# Side-chain substitutions in a minibinder against a Spirochaetota lipoprotein

Target lipoprotein: MISKCRSTTLICLAALTFLTSCMGIDTKVKISQNGSGKVEAEYRLSEELVAFGELEANKAMLPVPLTREDVENSLRSSKGLRLDSWSSRKDGTDLLIKTVISFDTLDALMYYLDPRGELAKHTSDSGTERISFTVGEKLPRLDPEMKAIAEEAFAPYSFSFIVELPVAAKEAKSGNPAVRLRQEGTKVYFEGRMKDIVTSEVPPSMGLAW

Starting binder, 74 residues: RREREERIERKLQRFFNFLRERILSYFGIDESDLESGDFLNSPLFAFIWLVFFASFDLKPTYEIIVRRVDEEEE

In silico complex, binder last:
């Protein structure tokens, strides 16, 4: 009896430890057949960062959307996007934020993200839809000391970026080996450790076609 | 004591400059593109900053830097 309870408890604690070790930002994008869809972002910010960013003098230094109003203001100049929901709650010393934005078309989403059209692109050609994030090819040489600090500072964090397409992707690629890419049906997963992304010498890029 | 604090502050500033340069390089953004100020408030740039700042804590990062400065003084 006691050993079974102890063994079960240890397994449960180990599972909880694994779940809590994958902190960072989770982003999910669902794209419907007509090009409309939703972006869901869930992230955790430390209370120190939130307090710092809520001061008016500091907002320009940390352009991080901390409030519902911040998100609404970012959408004000964009047509075809709406804030569907925004929530925040405290969890210990952290603020957990969940934001859901809907978009009427992929072009509206791409314009919202990158109004100049230089990095975020959408094309439609011969029955194939394609989106890409093309990045610069020049990466600065990594200062070894700063790299070491970044590897340690970002070590406990991961990211998850999931795109659900209306059909299975014809093509899915990432230009950064630090990004693990996998496809399950209509879902494409871009995942990795933040320390590997921050310290990569390969420019990040990604592309999806369906 | 004052020298130590100045070394910590300089190293912290170098670290944030390193992150800023990584962010700009990831997206091919030139320093001249940032002179307007409007680009820094774009949703794409704000999202990029969010990704990095949601992915570490300021207090543990500061402690890493303090430890490294103290190790250099040995």

All structures and binding outcomes described here were computed, not measured.

## The site

The site was largely hydrophobic, with a charged rim. Binder helix 1 lay against target L142, M146, I149 and F154, while helix 3 covered target I25, Y43, P63, L113 and M194. Helices 1 and 4 formed salt bridges with target D143, E145 and E152.

Each variant was compared with the baseline, the best design up to that point. Residues belong to the binder unless labeled as the target's.

## A46F+F56M+D57W

Under A46F+F56M+D57W, predicted affinity went down. In helix 3, F46 rested on target P65, which alanine had only grazed. In the following loop, M56 lost the contact with target F154, and W57 exchanged a hydrogen bond to target Y157 for packing against target L49. The added bulk may not have repaid those losses, though no substitution was isolated.

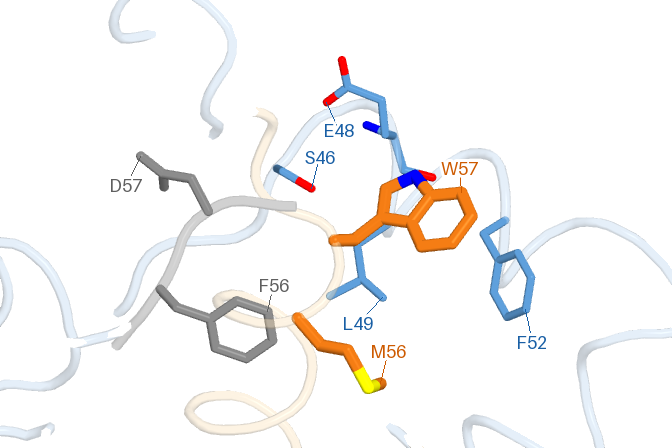
D57W and F56M near target S46, E48, L49 and F52, with the old binder laid onto the new pose, old side chains gray, new ones orange and target residues blue. In every panel, a dashed line is a polar contact in that particular model; the discussion ignores those that don't recur across predictions.

## N41S+F56S+R67K

In the model, N41S+F56S+R67K rendered the binder less sticky toward the target. Loop position 41 made no stable contact either way. S56 still met target F154, but with little nonpolar surface to offer. In helix 4, K67 dropped the salt bridge to target E152, which R68 took up, and D57 lost its hydrogen bond to target Y157. Any of these could have contributed.

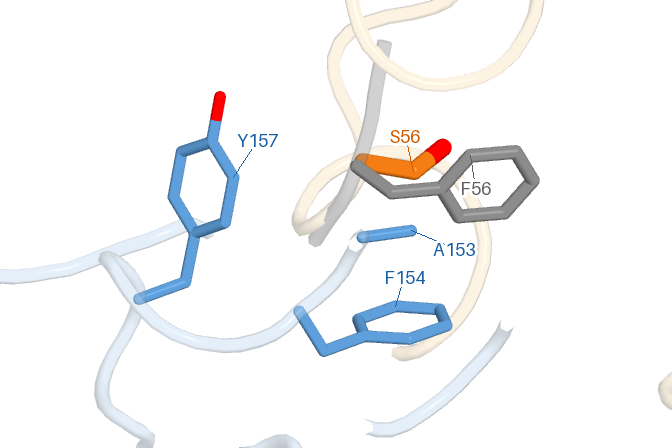
F56S beside target A153, F154 and Y157.

## F56V

The prediction for F56V was an equivalent binder, and the baseline was kept. Valine touched target F154 as phenylalanine had, suggesting that a compact hydrophobic group could serve here without an aromatic ring.

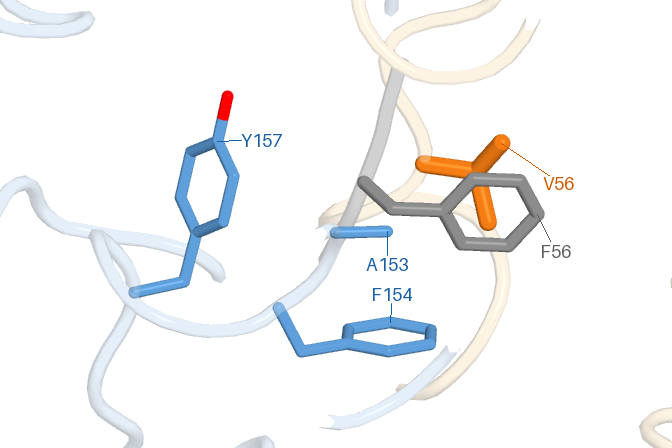
F56V beside target A153, F154 and Y157.

## K11P+F52Y+L58I

With K11P+F52Y+L58I, computed binding fell sharply. In the baseline, K11 paired with target E145, F52 touched target V198, and L58 touched target L49. The variant could not be placed reliably, so its contacts were unknown. Proline removed a charge and a backbone hydrogen-bond donor within helix 1, making it a plausible but unproven cause.

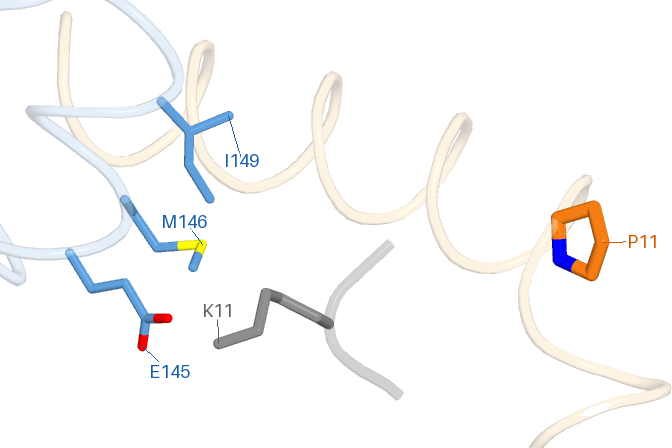
K11P near target E145, M146 and I149, with the variant laid onto the baseline pose.

## P43D+W49A+E72N

The binding prediction for P43D+W49A+E72N was a loss. D43 kept proline's contact with target Y112, and N72 removed a negative charge from helix 4 near target E145. In helix 3, however, A49 scarcely reached target P63, against which tryptophan had rested. Aromatic rings pack well on proline, and losing that surface may have outweighed any electrostatic relief.

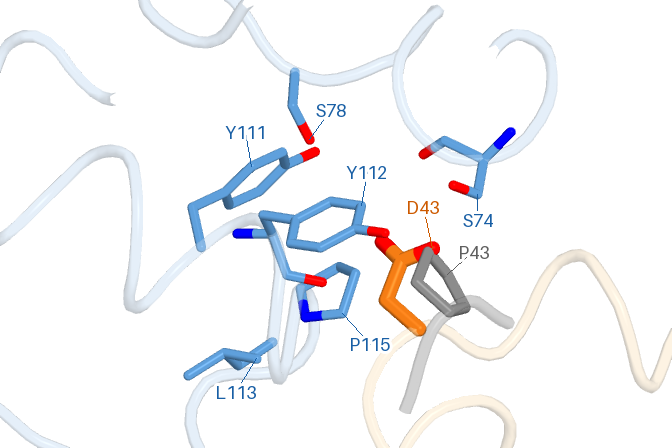
P43D among target Y111, Y112, L113 and P115.

## F52I+A54E+R68Q

Under F52I+A54E+R68Q, modeled affinity dropped steeply. I52 lost the contact with target V198, while Q68 stayed against target I149. Where alanine had sat lightly, E54 pressed into target I25, Y43 and R44, hydrogen-bonding to the backbone of the last. Burying a carboxylate probably cost more than that bond returned. Further along helix 3, L44 also lost its backbone hydrogen bond with target L113.

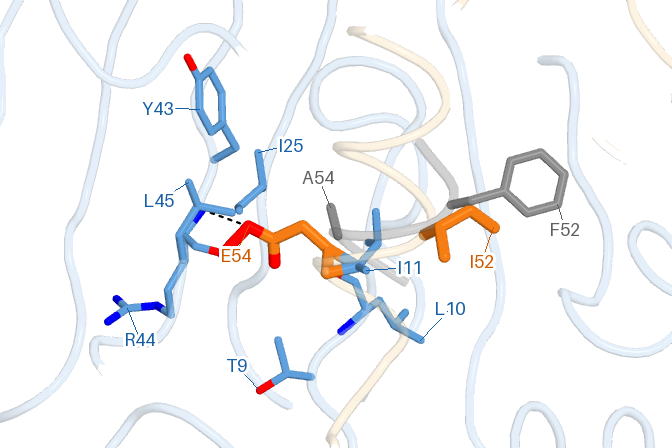
A54E and F52I with target I25, Y43, R44 and L45.

## Y26W+V51P+K59E

Y26W+V51P+K59E left the binder far less sticky in the prediction. No trustworthy pose emerged. Previously, Y26 of helix 1 had lain against target L139 and P204, V51 against target I25 and M194, and K59 of helix 4 just within reach of target E48. A proline in the middle of helix 3 may have distorted this central element.

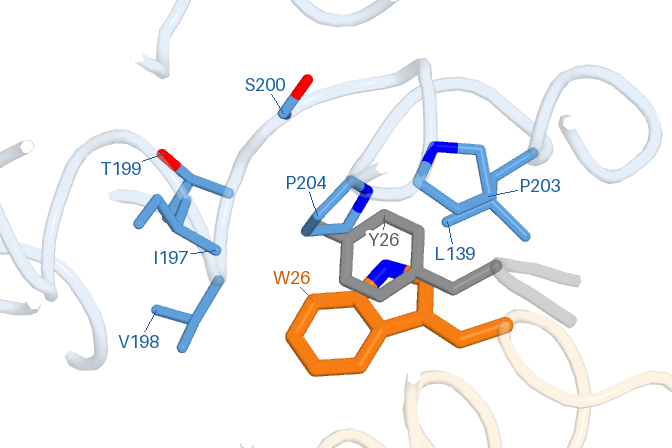
Y26W near target L139, I197, V198 and P204.

## K11R+L19M+F56M

The computed verdict on K11R+L19M+F56M was a severely impaired binder. R11 kept the salt bridge to target E145 but left target I149. Both methionines retained contact with target F154, and M19, in helix 1, added target V198. These modest changes did not explain so large a decline.

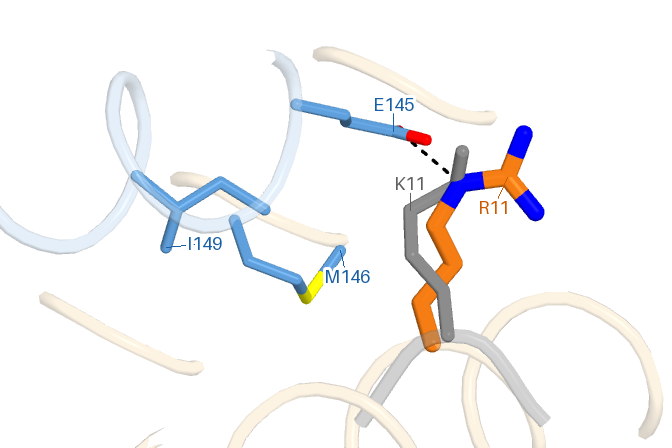
K11R beside target E145, M146 and I149.

## F18A

When F18A was made, predicted binding went down. The ring had spanned target L142 and M146 from helix 1, whereas alanine reached only the methionine. New contacts from R22 to target L139 and P140 apparently did not compensate, suggesting that this nonpolar patch needed a large side chain to cover it.

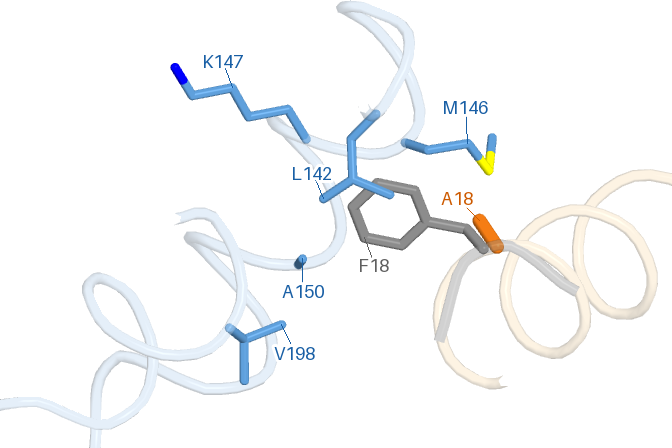
F18A among target L142, M146, K147 and A150.

## F15L

The modeled binding call for F15L was a gain, and this variant became the baseline. Leucine met the same partners as phenylalanine: target M146, I149 and A150. Meanwhile R22 gained packing against target V198 and T199, and R68 against target A148. The smaller hydrophobic group may have let helix 1 and its neighbors settle more closely.

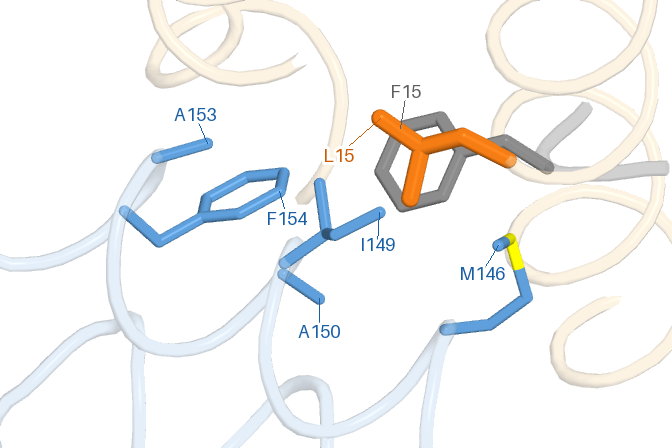
F15L facing target M146, I149, A150 and F154.

## R20D+R22H+L50I

Under R20D+R22H+L50I, expected affinity fell greatly, and the pose became uncertain. In the baseline, R20 had brushed target A60 and M61, R22 had hydrogen-bonded to the backbone of target V198 and S200, and L50 had nestled among target I25, Y43 and V64. Histidine lacks arginine's reach, and isoleucine branches closer to the backbone than leucine, but the individual effects could not be separated.

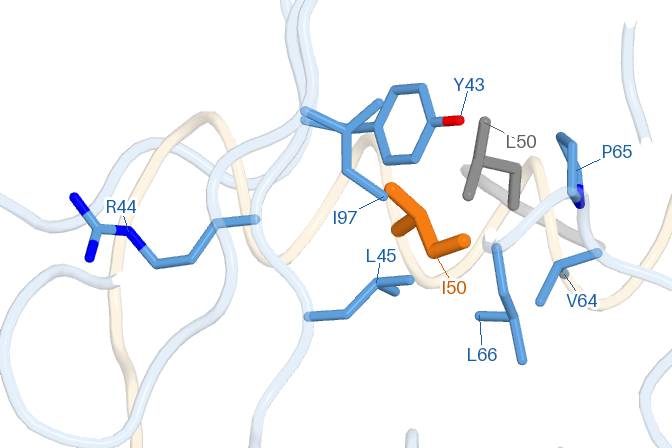
L50I near target Y43, V64 and P65, with the variant laid onto the baseline pose.

## D57F

D57F rendered the binder much less sticky in the model. The loop aspartate had hydrogen-bonded to target Y157. Phenylalanine instead lay against target L49 and F52 and made a backbone hydrogen bond to target S46, while F47 lost target F161 and L44 lost target L119. Together with the earlier D57W variant, this suggested that an aromatic group here bought local contact at the expense of the wider fit.

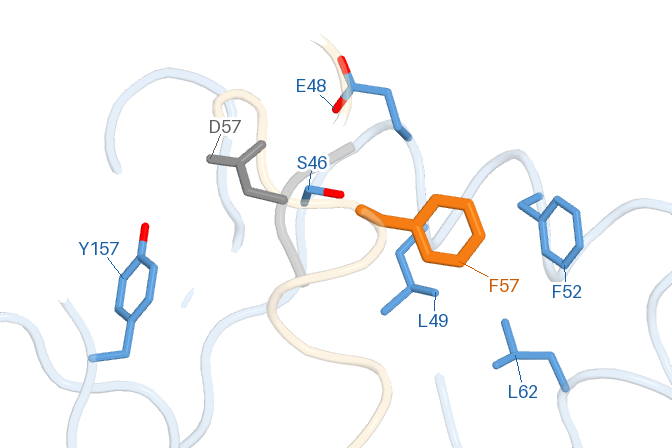
D57F among target S46, L49, F52 and Y157.

## N17R

N17R was predicted to give an equivalent binder and was not carried forward. Neither side chain at this helix 1 position engaged the target consistently, so the added charge presumably had no partner.

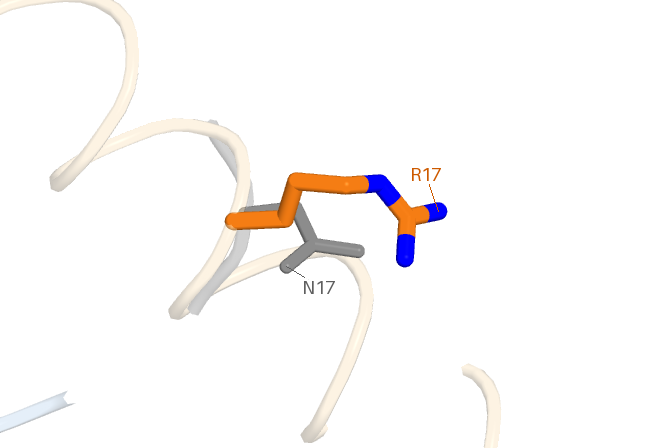
N17R, with no target residue close enough to be drawn.

## F16L+P43G+I48M

With F16L+P43G+I48M, computed binding went up, and all three joined F15L in the baseline. L16 preserved the contact with target M61, and M48 just reached target P204, where isoleucine had made no stable contact. At the start of helix 3, G43 replaced proline's packing against target Y112 and L113 with a backbone hydrogen bond to that tyrosine.

Nearby packing shifted too: L44 moved from target L119 to target V135, and A46 settled onto target P65. Glycine's flexibility and free amide may have allowed this, but the gain belonged to the combination.

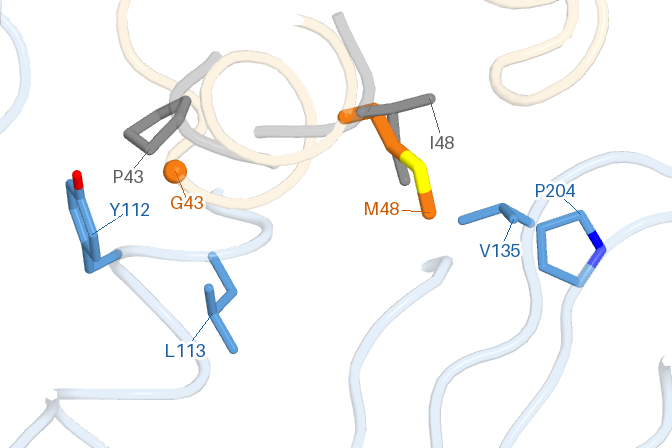
P43G and I48M with target Y112, L113, V135 and P204.

## Y62R

The binding prediction for Y62R was a large loss, with no dependable pose. Y62, in helix 4, had made no persistent contact with the target, so the interface offered no explanation. The tyrosine may have supported the binder's own fold.

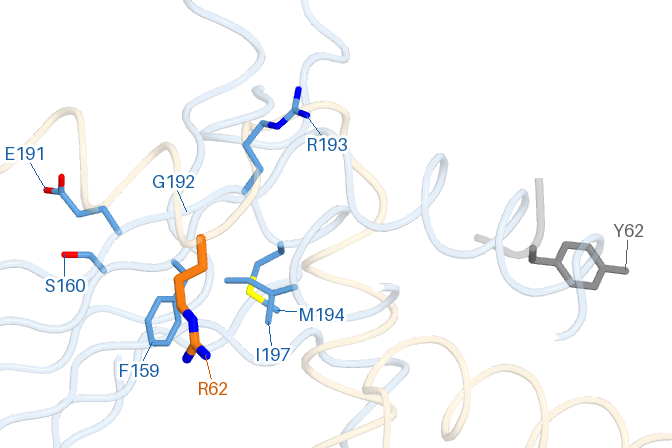
Y62R near target F159, R193 and M194, with the variant laid onto the baseline pose.

## R14E+A46P+L58I

Under R14E+A46P+L58I, predicted affinity declined sharply. R14 had formed salt bridges from helix 1 to target D143 and E145. E14 still touched target M146 but placed a negative charge beside target E145. P46 stayed against target P65, and I58 gained packing against target E48, L49 and F52. Charge reversal was a likely cause, although proline may also have strained helix 3.

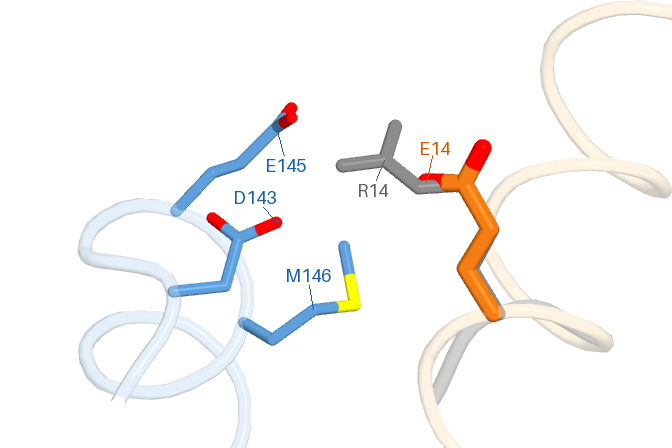
R14E beside target D143, E145 and M146.

## The resulting design

The best design carried F15L+F16L+P43G+I48M. It was predicted to bind far better than the starting binder, with a confidently modeled interface.

Final binder: RREREERIERKLQRLLNFLRERILSYFGIDESDLESGDFLNSGLFAFMWLVFFASFDLKPTYEIIVRRVDEEEE

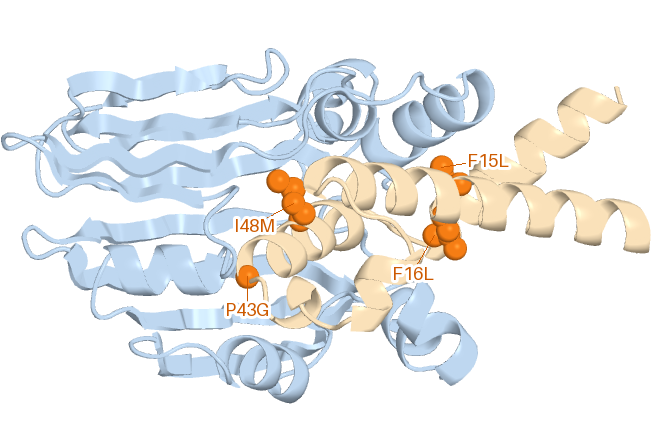
The final complex, with the target pale blue, the binder pale orange and the substitutions F15L, F16L, P43G and I48M as orange spheres.

## What the target wanted

The predictions favored a hydrophobic center of well-fitted side chains. On helix 1, this meant leucine at 15 but a large ring at 18. On helix 3, F47, W49, L50, V51 and F53 supplied nonpolar packing, and glycine at 43, favored alongside L16 and M48, joined L44 in bonding to the target backbone. Position 56 accepted phenylalanine or valine against target F154.

At the rim, the favored designs kept positive charges at 11, 14, 67 and 68, facing target D143, E145 and E152, and an arginine at 22 that reached the target backbone.

The predictions disfavored alanine at 18, arginine at 62 and aromatic replacement of D57. On the weaker evidence of combined substitutions, they also argued against prolines inside helices 1 and 3, glutamate at 14 or 54, and loss of the ring at 49.